Antibody Fv variants against a Nocardia helix-turn-helix protein

The target is a helix-turn-helix protein from Nocardia: MTDDEPTTPATAVHHDQRRDVLTPARLVDKHGEYGQYGFTLGTLAYWRHIGYGPASFTLGRRVFYRRTDVEKWITEQEERTRRGGTAAA

The starting Fv, numbered sequentially along each chain, is: VH: EVQLVQSGAEVKKPGESLKISCKGSGYTFTDYAIGWVRQMPGKGLEWMGIISPDDSISRYSPSFQGQVTISADKSITTAYLQWSSLKASDTAMYYCARAVFTERGNTMDLWGQGTLVTVSS VL: DIVMTQTPLSSPVTLGQPASISCRSSQSLVNKQGVNQLSWLQQRPGQPPRLLIYEASTRASGVPDRFSGSGAGTDFTLKISRVEAEDVGVYYCMQTAQSPYTFGGGTKVEIK

Backbone model:
Amino acid sequence: MTDDEPTTPATAVHHDQRRDVLTPARLVDKHGEYGQYGFTLGTLAYWRHIGYGPASFTLGRRVFYRRTDVEKWITEQEERTRRGGTAAA
Amino acid sequence: EVQLVQSGAEVKKPGESLKISCKGSGYTFTDYAIGWVRQMPGKGLEWMGIISPDDSISRYSPSFQGQVTISADKSITTAYLQWSSLKASDTAMYYCARAVFTERGNTMDLWGQGTLVTVSS
Amino acid sequence: DIVMTQTPLSSPVTLGQPASISCRSSQSLVNKQGVNQLSWLQQRPGQPPRLLIYEASTRASGVPDRFSGSGAGTDFTLKISRVEAEDVGVYYCMQTAQSPYTFGGGTKVEIK
């Protein structure tokens, strides 16, 4: 039960952030790396339409996100909305 | 059954406040946005703004920005439209509508029955 | 703001005959996915608006096939192949290509 084929982590060889591109499907995949956030295709479409949420772009008629823009947006939401946390000892 | 049910007709005086409601039922309320549309007596339709109840993120038509407040309470599947100080020119029928957003675009596919607001001295 | 111009303002029609309503936008309604963001609404007397057509030509659920939409870009048409008494009302085109959403001025369809 061993996988002898070596795998190279995508992030380990990725030096140009323009190449780390995500589709809306990847963001909403409940089993993917962003599954814990509970994004839906409808919510992402609403956000794009109103100018909210992670920055996106199009190639032809397909929508994409750069990973760095998604991560930046998530971090900004965490900072903006943080409540509670560490109390004085 | 899938429906939007709005609060009843209102008769108010200028300067009074008002909050009208739009309750969604028969569908997952937080999967859709809610828009508000005004129809002045004998006139056409005017889009006022939109809100997603899931995150409370809203946008207003420039004509209504600062004139009304759009809000939602997802725990009771209800959206609201409110005025802090009504004017006689606010006399109109007000509709809420469910907005569907997909990768192809958006539209308003389900409409409430309307709330008639009459503002007169 | 995208200006929506509907013609005619009134369309009296004999029962069973066709009706045709035109809507022209001041800007293209094609979004980045290549889809026309144009809907047609019906408002029967004393009733709320009802969605008939979206994406220029797609019928909403429960809408009879005598209603059809066509057109692209800036010019759109709603056709009723055989007008029935229940089709009396005001018809609006609505664009959702950009905020603020805007409507045509309406076309009143009436029998006779």

Every gain, loss and neutral result described here is a computational estimate rather than a measurement, as is every structure.

Step 1 makes the edit heavy S52I in CDR-H2, which is expected to hurt greatly compared with the starting design, the initial baseline. The serine lies against target Y46 and shares a backbone hydrogen bond with it. With isoleucine, the complex cannot be modelled reliably. A side chain that branches so near the backbone may fit badly here.

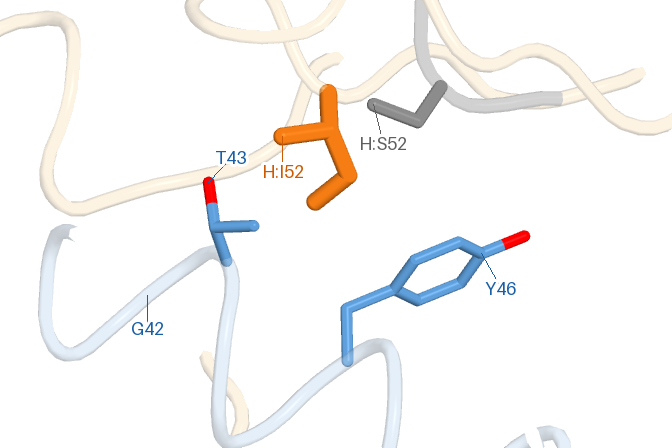
Heavy S52I, with the old side chain in gray, the new one in orange, and target G42, T43 and Y46 in blue. Here and below, any dashes link polar atoms that lie close in one sampled model; the text counts only contacts that most of the models share.

Step 2 combines heavy I57L in CDR-H2 with light V30L in CDR-L1, giving a poorer predicted binder. In the baseline, heavy I57 rests against target I50 and Y52 and has a backbone hydrogen bond to target Y46, while light V30 makes no consistent contact. The variant's placement is uncertain. The heavy edit is the likelier cause given its location, but the two effects cannot be separated.

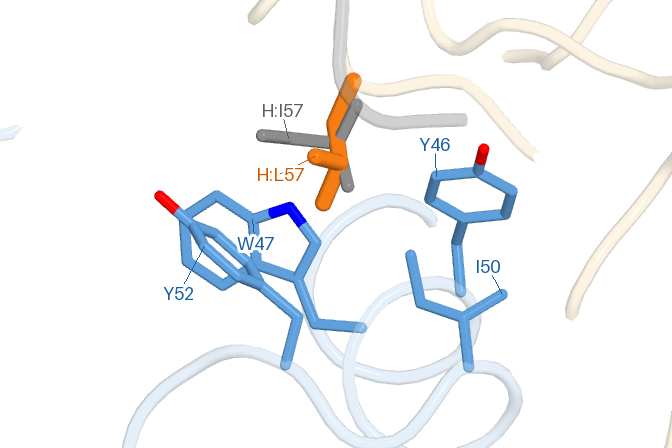
Heavy I57L with target Y46, W47, I50 and Y52.

Step 3, heavy S52L, is expected to help and becomes the baseline. Leucine keeps the serine's interactions with target Y46 and also reaches target T43, although heavy I57 loses touch with target I50. Leucine branches one carbon farther out than isoleucine, which may let it cover more of the target helix without crowding near its own backbone.

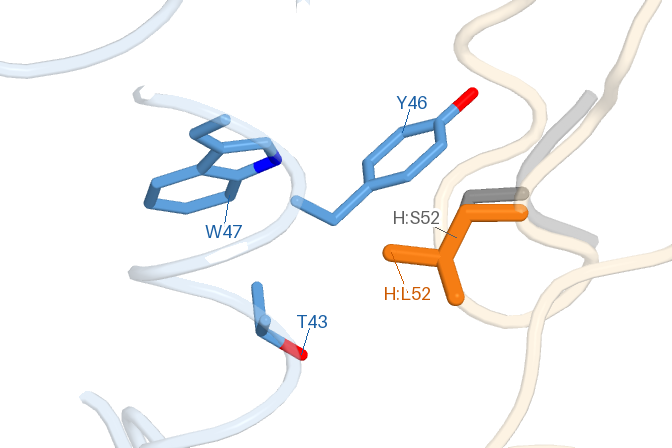
Heavy S52L beside target T43, Y46 and W47.

In step 4, heavy S58R in CDR-H2 makes a poorer predicted binder and is dropped. Serine and arginine alike only graze target Y46, and the neighboring heavy I57 now leans against that tyrosine. These contacts do not explain the decline.

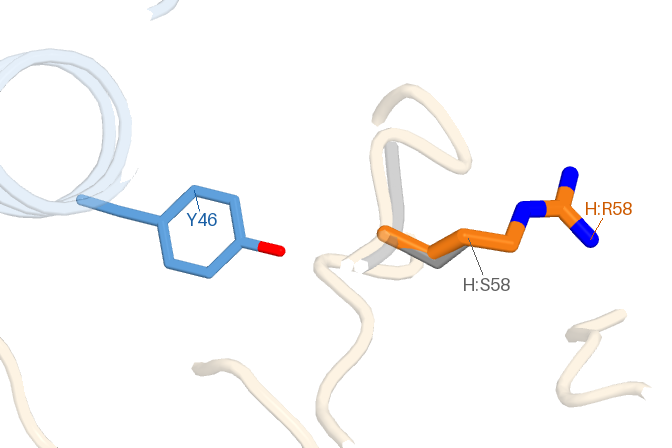
Heavy S58R with target Y46.

Step 5 introduces heavy E103K in CDR-H3. The edit is expected to hurt, so the baseline stands. Glutamate forms a salt bridge with target R48, whereas lysine has only marginal contact with target A45 and R48. The likely cost is the exchange of an attractive charge pair for neighboring positive charges.

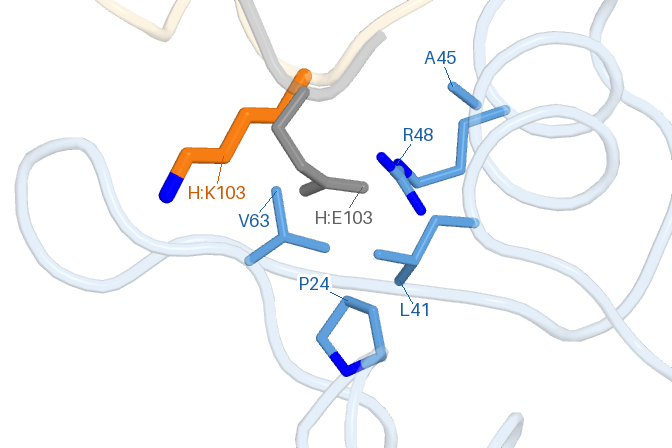
Heavy E103K among target P24, L41, A45, R48 and V63.

With heavy D55F in CDR-H2, step 6 yields a far poorer predicted binder and is set aside. The aspartate hydrogen-bonds to target W47. Phenylalanine has no side-chain oxygen to accept such a bond and is much bulkier. Either difference could matter, but there is no dependable model of this complex to distinguish them.

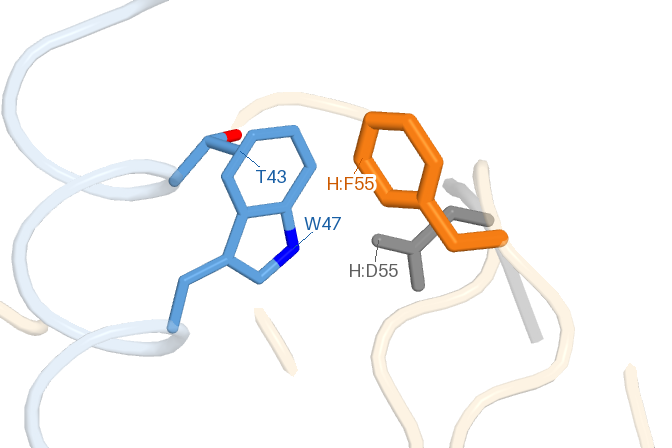
Heavy D55F with target T43 and W47.

Step 7 makes the edit light Y101D in CDR-L3, and the result is a better predicted binder that takes over as the baseline. Tyrosine both lies against target H49 and hydrogen-bonds to it; aspartate keeps just the hydrogen bond. Elsewhere, light S99 settles against target H49 and heavy E103 against target L41. The smaller side chain may let the surrounding loops sit closer, and a carboxylate is a reasonable partner for histidine.

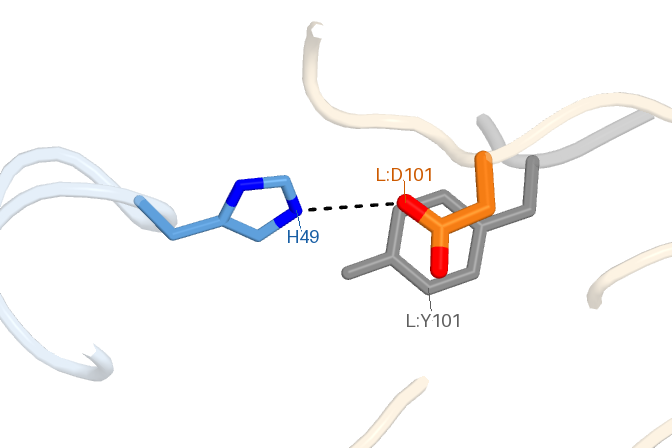
Light Y101D beside target H49.

Light Q33D in CDR-L1, step 8, leaves predicted binding about the same and is not carried forward. Glutamine hydrogen-bonds to the backbone of target R61, while the shorter aspartate hardly reaches that residue. This suggests that the bond contributes little, or that a negative charge near the arginine makes up for its loss.

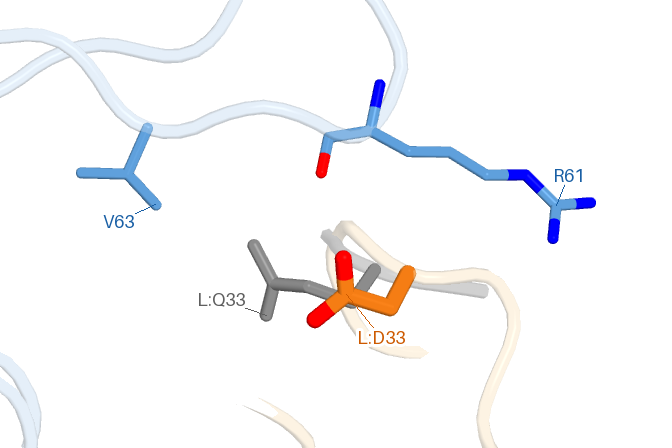
Light Q33D with target R61 and V63.

Step 9 is the reversion heavy L52S, which is expected to hurt, so leucine stays. Serine retains the backbone hydrogen bond and the close contact with target Y46 but gives up target T43. Together with step 3, this points to the reach toward target T43 as the source of leucine's advantage.

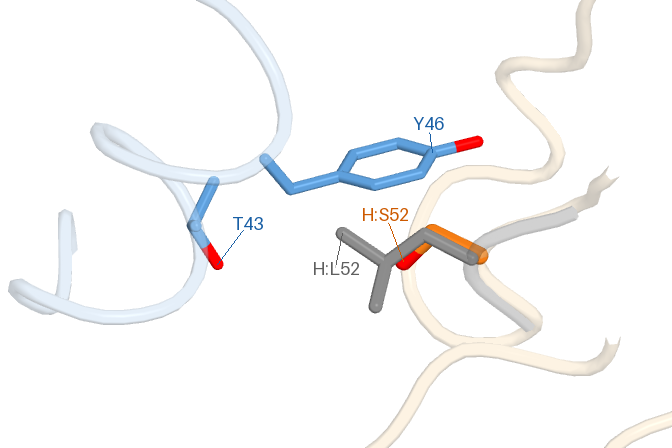
Heavy L52S beside target T43 and Y46.

In step 10, heavy E103Q gives a poorer predicted binder than the baseline and is not kept. Glutamine still hydrogen-bonds to target R48, but the salt bridge and the contact with target L41 are gone. Because glutamine is nearly the same size as glutamate, the comparison suggests that the negative charge itself matters.

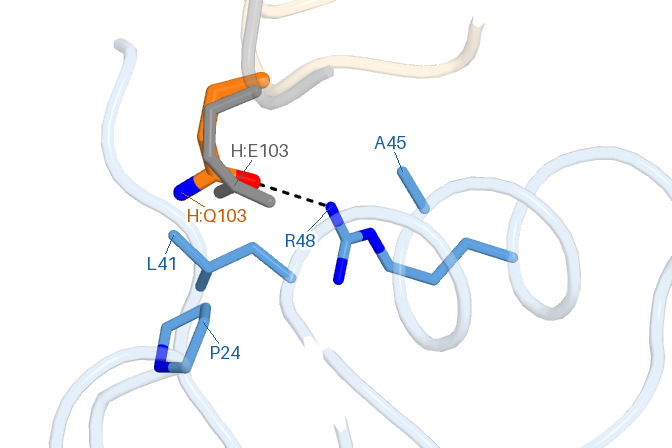
Heavy E103Q among target P24, L41, A45 and R48.

Step 11, heavy F101T in CDR-H3, is expected to hurt severely, and the baseline is unchanged. The phenylalanine ring nestles against target A45, Y46 and H49, spanning a turn of helix. The threonine variant cannot be placed on the target with confidence. A small, partly polar side chain probably leaves too much of this surface uncovered.

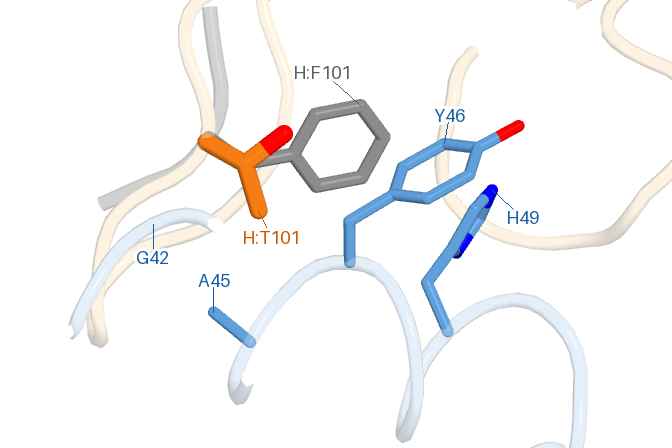
Heavy F101T with target G42, A45, Y46 and H49.

Step 12 puts heavy N106F into CDR-H3, and the variant, a poorer predicted binder, is discarded. Asparagine only brushes target H49, whereas phenylalanine presses against it. However, light S99 loses its contact with that histidine, and heavy E103 parts from target L41. The added ring may be displacing interactions worth more than its own.

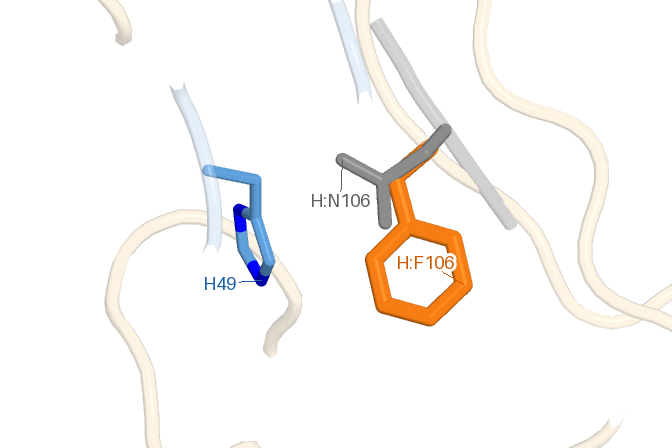
Heavy N106F beside target H49.

In step 13, light A97V in CDR-L3 is expected to make little difference, and the baseline keeps alanine. Neither side chain makes more than glancing contact with target H49. The contact between light S99 and target H49 disappears without an evident net cost. Light position 97 seems too peripheral for a modest increase in size to count.

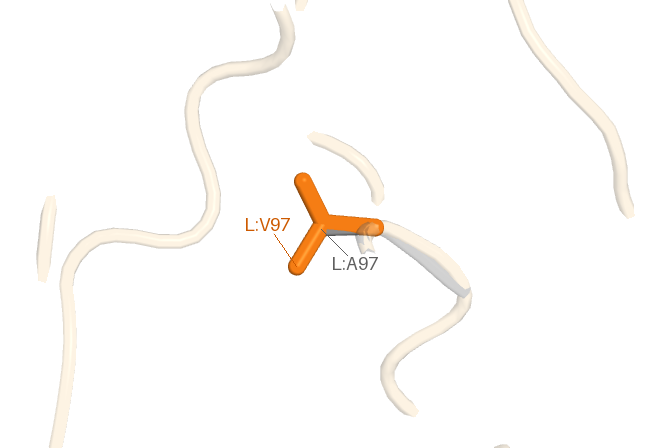
Light A97V, with no target residue near enough to be drawn.

Step 14 pairs heavy D54R in CDR-H2 with light S99L in CDR-L3. Together they are expected to help, and both enter the baseline. Arginine hydrogen-bonds to target T43, which the aspartate scarcely reaches. Leucine keeps the serine's contact with target H49 and extends to target I50, which heavy I57 also touches again. In exchange, heavy E103 leaves target L41 and light D101 loses its hydrogen bond to target H49. The new polar bond and the fuller nonpolar cover of target I50 are both plausible gains, but neither edit can be credited alone.

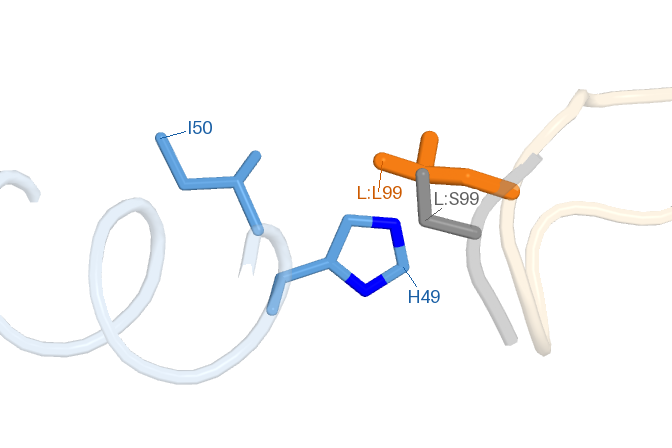
Light S99L with target H49 and I50.

Heavy D55S, step 15, produces a poorer predicted binder and is left out. Serine still touches target W47 but does not hydrogen-bond to it as aspartate does, and the bond from heavy R54 to target T43 goes too. The aspartate may therefore both engage the tryptophan and help position the adjacent arginine.

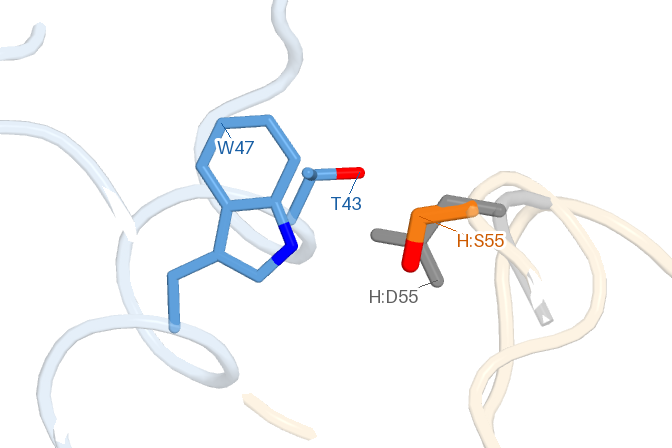
Heavy D55S beside target T43 and W47.

Step 16 makes the edit heavy E103R, which is expected to hurt, so glutamate remains. Arginine lies against target L41 but cannot replace the salt bridge to target R48. As with lysine, a positive side chain appears ill suited to a site facing a target arginine.

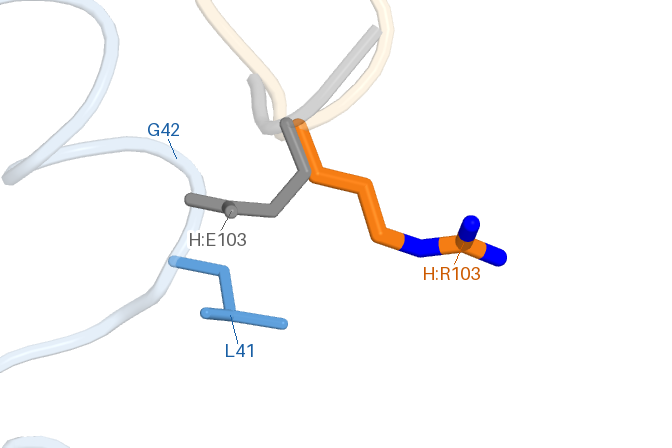
Heavy E103R with target L41 and G42, the old binder overlaid on the new pose.

In step 17, heavy F101E makes a much poorer predicted binder and is rejected. Glutamate keeps contact with target Y46 but not with target A45 or H49. CDR-H2 also shifts its contacts: heavy L52 and R54 lose target T43, and heavy L52 loses its backbone hydrogen bond to target Y46. Instead, heavy L52 meets target I50, heavy D55 meets target Y52, and heavy R59 hydrogen-bonds to the backbone of target G51. The phenylalanine thus seems to hold the wider interface in register.

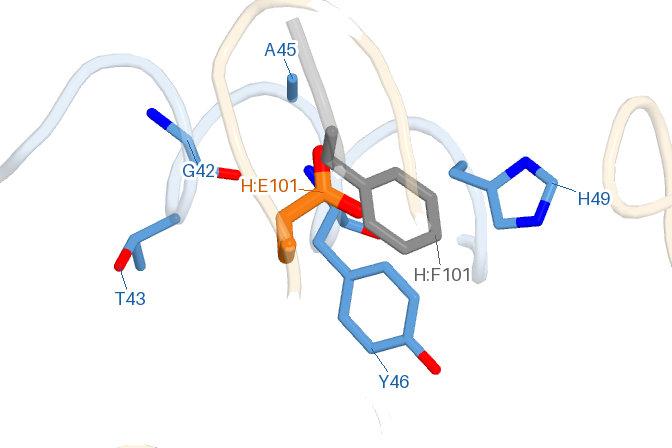
Heavy F101E among target G42, T43, A45, Y46 and H49.

Step 18 combines heavy I57Y with heavy E103D. The pair is expected to hurt greatly, and neither edit is kept. Tyrosine preserves the backbone hydrogen bond to target Y46 and the contact with target Y52, adding a hydrogen bond to the latter, but loses target I50. Aspartate makes no salt bridge to target R48 and only skims target L41. It may be too short despite having the same charge as glutamate, though each edit's share of the decline is unknown.

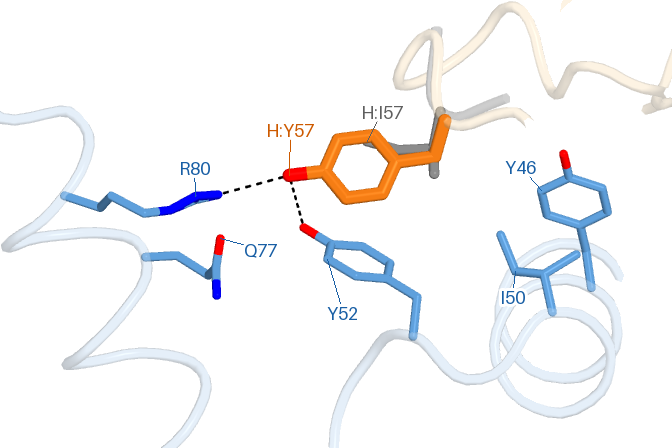
Heavy I57Y with target Y46, I50, Y52, Q77 and R80.

The best design overall is the baseline from step 14, a far better predicted binder than the start. It carries heavy S52L, heavy D54R, light S99L and light Y101D.

Its sequence is: VH: EVQLVQSGAEVKKPGESLKISCKGSGYTFTDYAIGWVRQMPGKGLEWMGIILPRDSISRYSPSFQGQVTISADKSITTAYLQWSSLKASDTAMYYCARAVFTERGNTMDLWGQGTLVTVSS VL: DIVMTQTPLSSPVTLGQPASISCRSSQSLVNKQGVNQLSWLQQRPGQPPRLLIYEASTRASGVPDRFSGSGAGTDFTLKISRVEAEDVGVYYCMQTAQLPDTFGGGTKVEIK

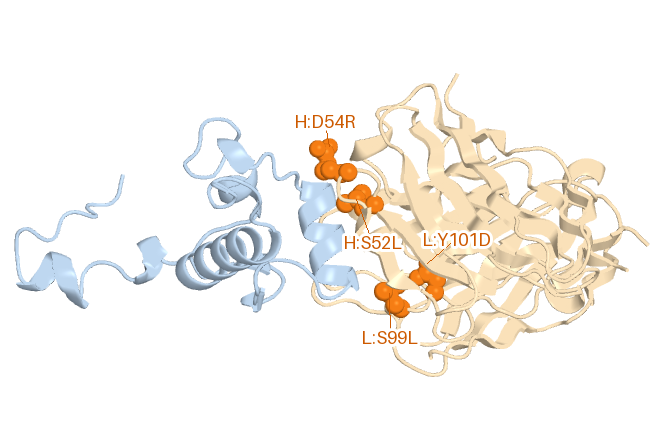
The whole final complex, with the target in pale blue, the binder in pale orange, and side chains that differ from the start as orange spheres.

The predictions favor a binder that covers the helical stretch from target T43 to I50 with nonpolar side chains and surrounds them with matched polar ones. At the center they favor phenylalanine at heavy 101, against target A45, Y46 and H49, and leucine at heavy 52, against target T43 and Y46. The preferred polar partners are glutamate at heavy 103 for target R48 and aspartate at heavy 55 for target W47. Aspartate is also preferred to tyrosine at light 101.

Arginine at heavy 54, facing target T43, and leucine at light 99, facing target H49 and I50, are favored as a pair. Support for isoleucine at heavy 57 likewise comes only from combined edits. Heavy A33 and heavy I50 flank target Y46, heavy R59 engages target I50, and light K32 touches target T58, but no step tests them. Light 33 and light 97 tolerate the substitutions tried.

The predictions disfavor threonine or glutamate at heavy 101, isoleucine or serine at heavy 52, phenylalanine or serine at heavy 55, and removal or reversal of the charge at heavy 103. They also disfavor arginine at heavy 58 and phenylalanine at heavy 106, although each of those variants gains a contact.